# Mutating a nanobody against a DUF2185 domain-containing protein

The starting design was a 125-residue nanobody (VHH), modelled against a DUF2185 domain-containing protein from the PVC group. The target sequence may be one domain of that protein. All structures and changes in binding described here came from computation, with nothing tested at the bench.

Target sequence: MAIAPLKPDLPNPWPFDQPPNCAVFTTVHVMRQGKAITHIFHDEDDHGWQFHYPGAKTTSDLMIVALKEIYFHDPTVIEVADLLPGWKAVRSNVGAPWKREKNEPDSPQSTLSQS

Starting nanobody: EVQLVESGGGLVQPGGSLRLSCAASGVTLSGYSAGWFRQAPGKGREFVATHRITRKGTRTNYADSVKGRFTISRDNAGNSVYLQMNSLRAEDTAVYYCLFFQIAYARNAEEYFYWGQGTQVTVSS

Residues are numbered sequentially along each chain, without an antibody numbering scheme.

The nanobody sat on the target using CDR2, CDR3 and part of its framework. In CDR2, R52, T54, R55 and K56 faced the target's acidic E44–D46 loop, while R59 reached the target's C-terminal tail. In CDR3, L99, F101, I103 and F113 covered a largely nonpolar strand surface that included target A23, F25 and I64. Binder Q102 paired its backbone with target A23, and Y105 and Y112 lay against the target loop around P19. Framework F37 rested on target I64, and F47 on target T59 and L62.

Each candidate was built on, and compared with, the best design so far, called the incumbent.

## R52S

The CDR2 mutation R52S was predicted to be neutral, and the starting design remained the incumbent. Arginine had lain against target F25, formed a salt bridge with D46 and hydrogen-bonded to the backbone of target L112. The short serine only grazed F25. However, binder R59 picked up a salt bridge to D46, so a nearby positive charge may have covered the loss.

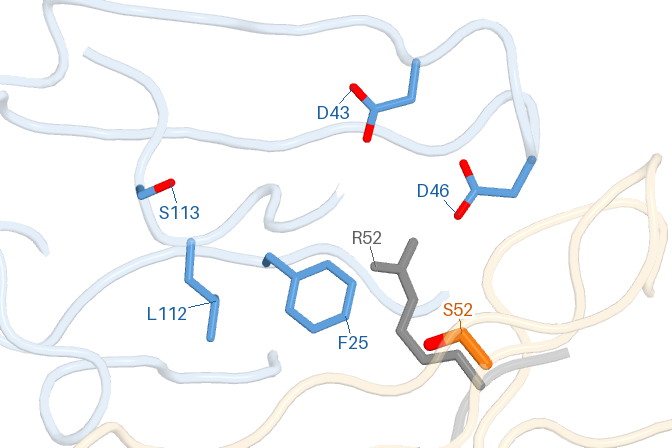
R52S near target F25, D43 and D46, with the old side chain in gray, the new one in orange and target residues in blue. Only one of the repeated predictions is pictured each time, with dashes for its possible hydrogen bonds; a bond that most other predictions lack is treated as absent in the text.

## K56N+Y105M+Y112F

Combining K56N, Y105M and Y112F left the modelled interface about as good as before, and the candidate was not kept. Binder position 56 let go of target D45. M105 lost tyrosine's contact with target P19 but retained the hydrogen bond to Q18, which uses the binder's backbone. F112 still covered target P19, N21 and C22, suggesting that the tyrosine hydroxyl added little.

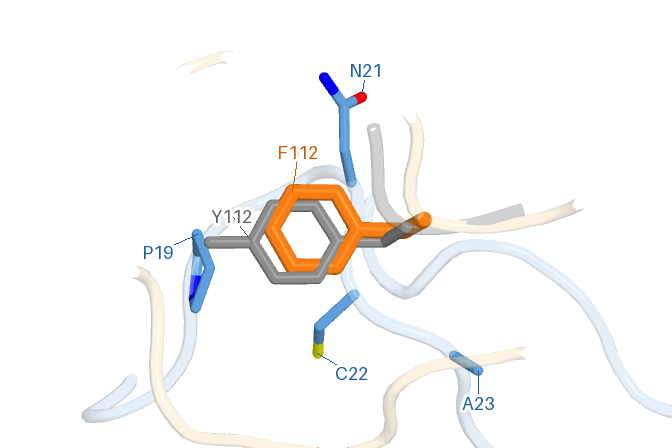
Y112F beside target P19, N21, C22 and A23.

## Y112M

By the model, Y112M made binding neither more nor less likely, so the incumbent stayed. Methionine reached the same target residues as tyrosine, P19, N21 and C22, although binder Y105 slipped off P19. This CDR3 position apparently did not require an aromatic ring.

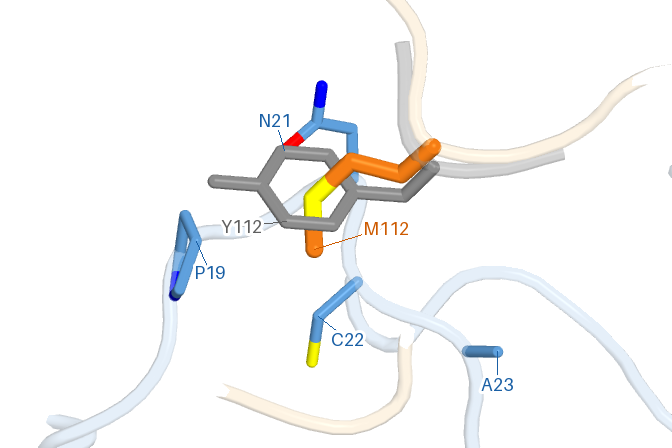
Y112M with target P19, N21, C22 and A23.

## R52K+R55G+Y105F+F113Y

The candidate carrying R52K+R55G+Y105F+F113Y was much less likely to bind, by the model, and was discarded. It could not be placed reliably on the target, leaving only the old contacts to interpret. Binder R55 had hydrogen-bonded to target E44, D45 and H47, and glycine would remove its side chain and loosen the backbone. F113Y added a hydroxyl to a ring that had lain against target A23 and I64–A66. Either might have hurt, but the four mutations could not be separated.

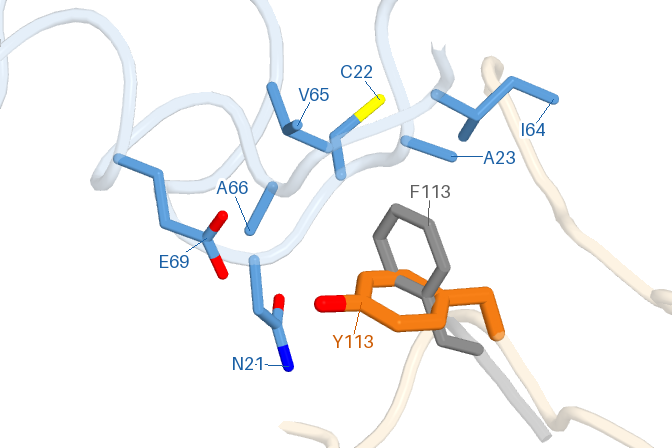
F113Y and target residues including A23, I64, V65 and A66.

## K56L+R59S+F101V+Y105H

With K56L+R59S+F101V+Y105H, the modelled interface deteriorated sharply, and the incumbent was retained. Again no dependable binding pose emerged. Binder F101 had spanned target A23, F25 and I64, a patch that valine would probably cover poorly. Serine was also unlikely to match R59's reach to the backbone of target L112 and S113. Both explanations are tentative, since the binder residues touching target D45 and P19 changed too.

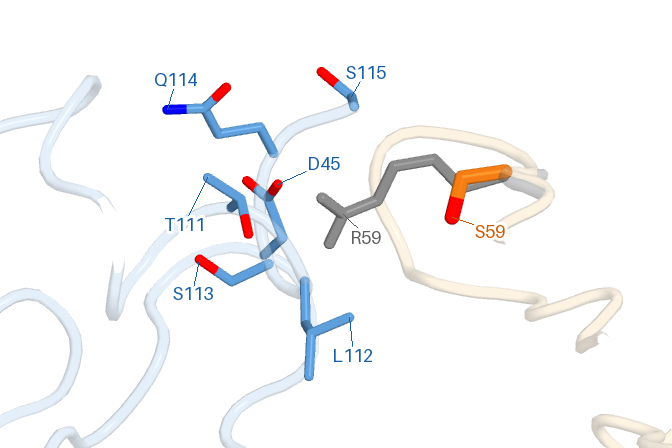
R59S near target D45 and T111–S115, with the variant laid onto the earlier design's pose.

## A104H

On its own, the CDR3 mutation A104H had a neutral predicted effect and was not adopted. Alanine had brushed target Q18 and D46. Histidine added C22 to these glancing contacts, and binder I103 gained contact with target A23. There seemed to be room for the larger side chain, but it found no firm partner.

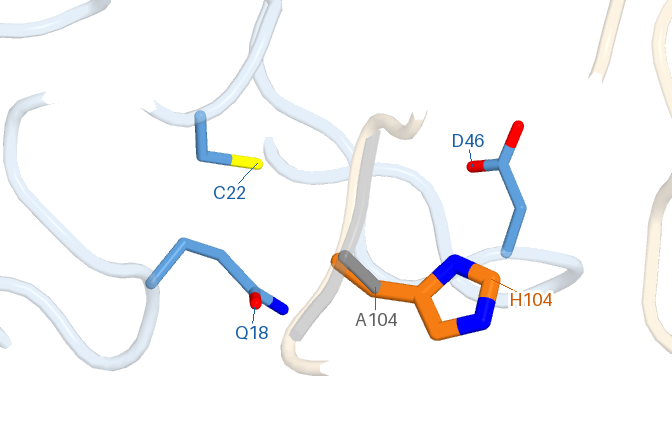
A104H beside target Q18, C22 and D46.

## T54I+K56R+A104H+F113R

Together, T54I+K56R+A104H+F113R were predicted to be beneficial, and this candidate became the incumbent. Binder I54 extended threonine's contact with target D45 to D46, while R56 made no lasting contact. H104 now settled against target Q18 and D46 and hydrogen-bonded to the D46 backbone. R113 traded phenylalanine's broad nonpolar contact for a hydrogen bond to the backbone of target I64, and binder L99 lost its contact with that residue.

A closer fit around target D46 may have outweighed those losses. Because A104H had been neutral alone, any help from it probably depended on the other mutations.

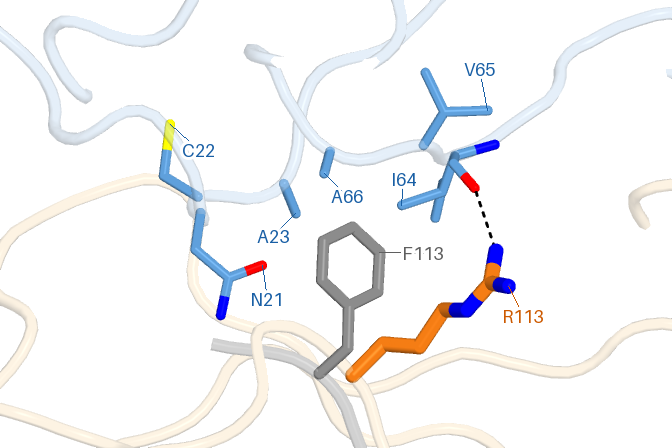
F113R with target N21–A23 and I64–A66.

## Q102R+I103P+H104K+R113F

The CDR3 mutations Q102R+I103P+H104K+R113F were predicted to be strongly deleterious and were dropped. Binder position 102 lost its backbone pairing with target A23. P103 gave up isoleucine's contacts with target A23, F25, D46 and G48, and K104 lost hold of Q18 and D46. F113 did rest against target A23, V65 and A66, but that was not enough. Proline restricts the backbone and lacks an amide hydrogen, so it may have distorted this stretch of the loop.

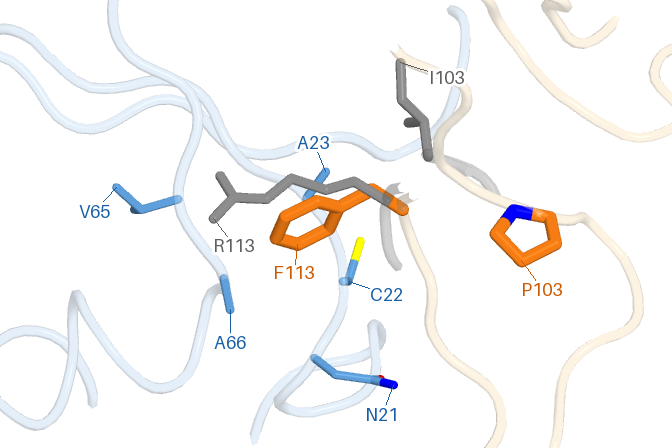
I103P and R113F with target N21–A23, V65 and A66, the old binder laid onto the new pose.

## I54T+Q102P+I103P+H104A

The model judged I54T+Q102P+I103P+H104A far less likely to bind, so the incumbent stood. No trustworthy pose was found. Binder T54 and A104 had both been present in the starting design, which made the prolines the likelier cause. They replaced the residue paired with the backbone of target A23 and its neighbour lying over target F25 and G48.

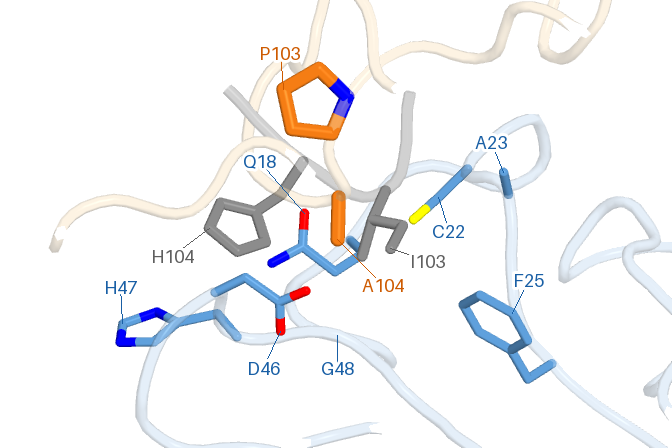
H104A and I103P near target Q18, A23, F25 and D46–G48.

## R56K+Q102H+R113I

R56K+Q102H+R113I improved the modelled interface and was carried forward as the new incumbent. Neither arginine nor lysine at binder position 56 engaged the target consistently, and H102 preserved the backbone pairing with target A23. I113 exchanged arginine's hydrogen bond for contact with target A23, V65 and A66. Binder L99 returned to target I64, and Y105 and Y112 to P19, though Y112 drew away from A23, V65 and A66. A branched hydrocarbon plausibly suited this nonpolar patch, but R113I was not tested alone.

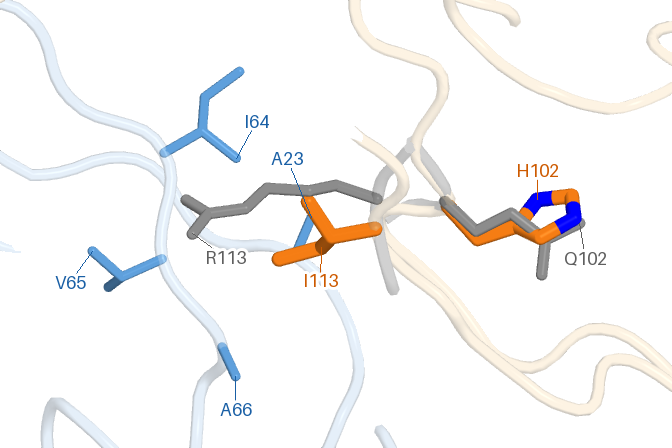
R113I and Q102H with target A23, I64, V65 and A66.

## H102M+H104S+Y112S

Predicted binding hardly moved with H102M+H104S+Y112S, and the candidate was set aside. Binder M102 kept the backbone pairing with target A23, as glutamine and histidine had. S104 hydrogen-bonded to the backbone of target D46, which histidine had only skimmed in this incumbent. Binder S112 replaced the ring's contacts with a hydrogen bond to the backbone of target N21. The new polar contacts may have offset the lost packing.

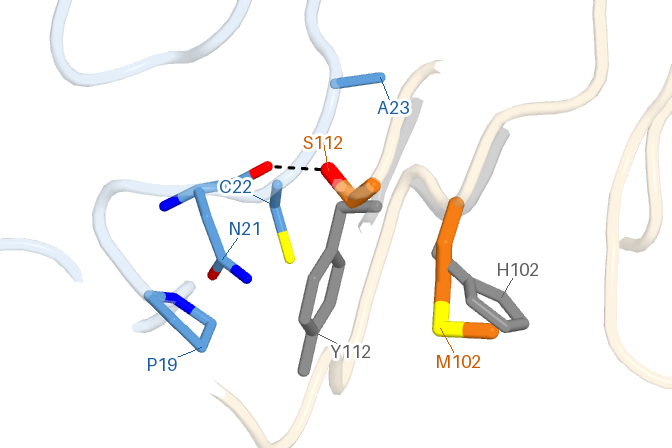
Y112S and H102M beside target P19, N21, C22 and A23.

## R55L+E110L+I113L

A large deterioration of the modelled interface followed R55L+E110L+I113L, which was rejected. Binder L55 kept the backbone pairing with target D45 and touched D46 and H47, but lost arginine's salt bridge and hydrogen bond to E44. L110 lost a faint contact with target N21. L113 left target A23, V65 and A66 and merely grazed I64, while binder L99 lost its hold on I64. Both the missing charge and leucine's different branching at 113 could have contributed.

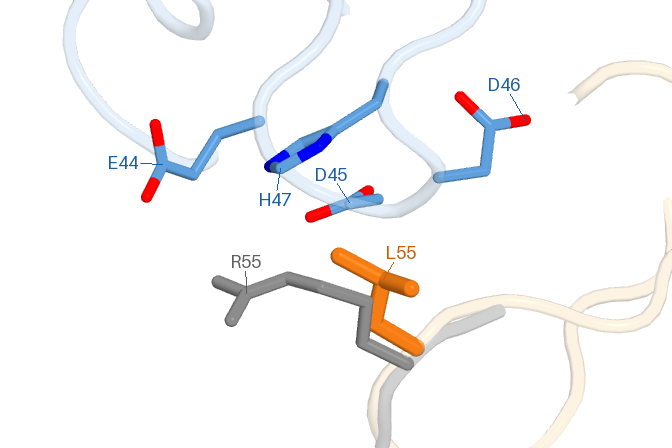
R55L against target E44, D45, D46 and H47.

## I103L+H104A+I113N

I103L+H104A+I113N made the nanobody much less likely to bind in the model, and none of it was kept. Binder L103 touched target A23 and F25 but no longer D46 or G48. A104, like histidine, made only light contact. The polar N113 had no persistent partner where isoleucine had covered target A23, V65 and A66. The loss probably arose at 103, 113 or both.

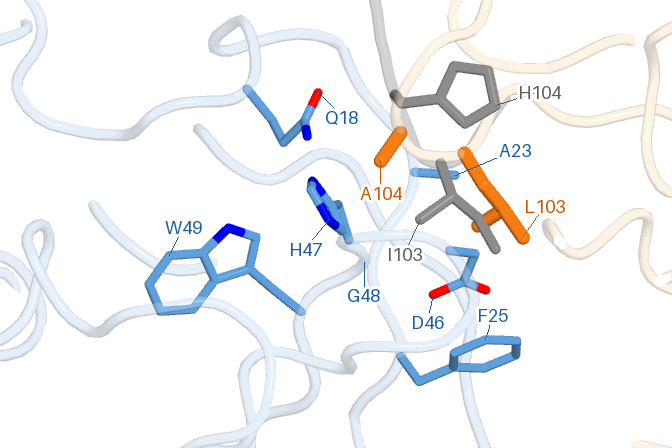
I103L and H104A near target Q18, A23, F25 and D46–W49.

## L99R

The single mutation L99R was predicted to be highly deleterious, leaving the incumbent in place. The model could no longer settle on a pose. Leucine, at the base of CDR3, had rested on target I64, which binder F37 and F101 also contacted in the starting design. A long, charged side chain probably could not be accommodated in this hydrophobic cluster.

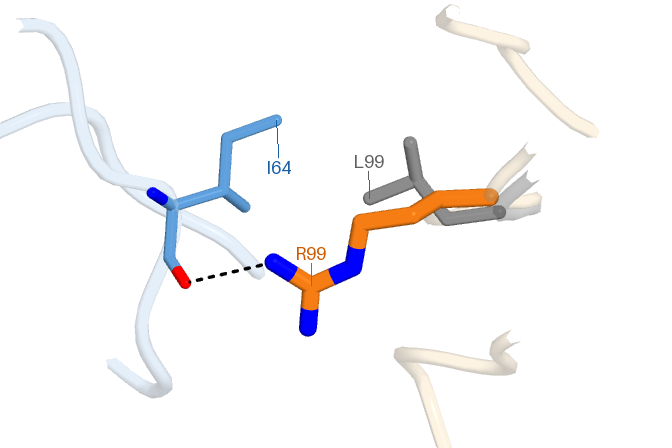
L99R next to target I64.

## I54T+H102G+I113Q

For I54T+H102G+I113Q, the modelled interface deteriorated markedly, and the candidate went no further. Binder T54 retained target D45 but lost D46, and Q113 disengaged from target A23, V65 and A66. G102 still paired with the A23 backbone, though glycine may have made the loop more flexible. A new salt bridge between binder R52 and target D43 did not compensate. As with asparagine, an amide at 113 seemed to offer neither isoleucine's packing nor arginine's hydrogen bond.

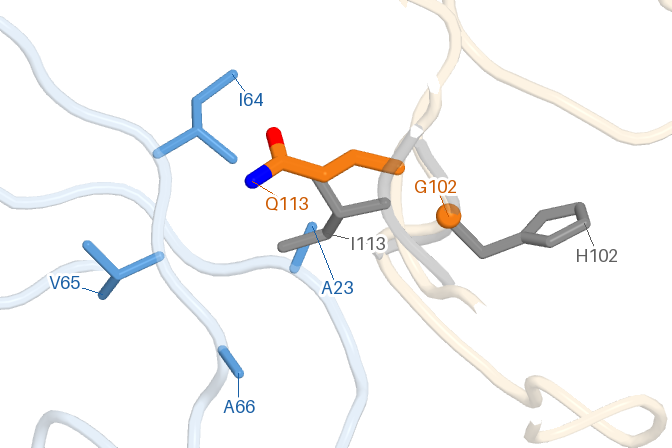
I113Q and H102G with target A23, I64, V65 and A66.

## I103V

I103V was predicted to be beneficial, and the candidate replaced the incumbent. Valine, one carbon smaller, kept the contacts with target D46 and G48 and exchanged F25 for A23. Both valine and isoleucine branch at the beta carbon, which may favor an extended backbone beside the paired binder residue 102; leucine and proline do not branch there. The contacts alone did not explain valine's advantage over isoleucine.

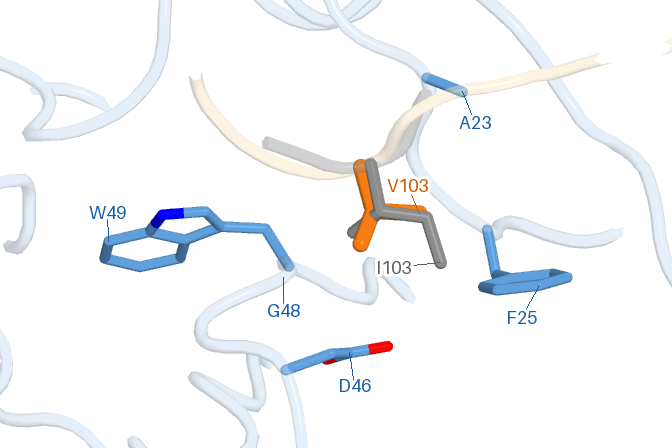
I103V among target A23, F25, D46, G48 and W49.

## The final design

The last incumbent was the best design overall and, by the model, far more likely to bind than the start, with a confidently predicted interface. It carried T54I+Q102H+I103V+A104H+F113I, position 56 having returned to lysine.

Final nanobody: EVQLVESGGGLVQPGGSLRLSCAASGVTLSGYSAGWFRQAPGKGREFVATHRIIRKGTRTNYADSVKGRFTISRDNAGNSVYLQMNSLRAEDTAVYYCLFFHVHYARNAEEYIYWGQGTQVTVSS

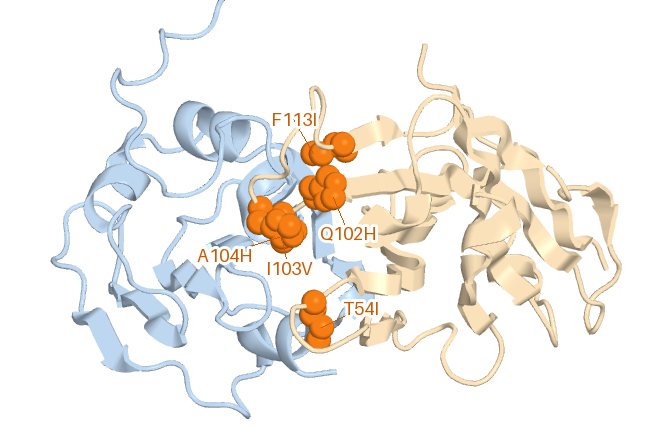
The whole final complex, with the target in pale blue, the binder in pale orange and side chains that differ from the start as orange spheres.

## What this target wants from a binder

The predictions favored nonpolar cover for the target's strand surface at A23, F25 and I64–A66, supplied by binder F37, L99, F101, V103 and I113, with F47 nearby on target L62. The single mutations gave the clearest evidence: avoid arginine at 99, and prefer valine to isoleucine at 103. Isoleucine at 113 appeared in the best designs, although arginine also featured in a predicted gain. Leucine, asparagine and glutamine at 113, and proline at 102 or 103, appeared only in combinations predicted to be much worse.

Backbone pairing of binder 102 with target A23 persisted with several side chains, so loop shape probably mattered more there than residue identity. At the target's acidic E44–D46 loop, the predictions favored arginine at binder 55, supported by I54, R52 and R59, although R52 alone was replaceable. Binder positions 56, 104, 105 and 112 each tolerated more than one side chain in the model, and look like the safest places to vary.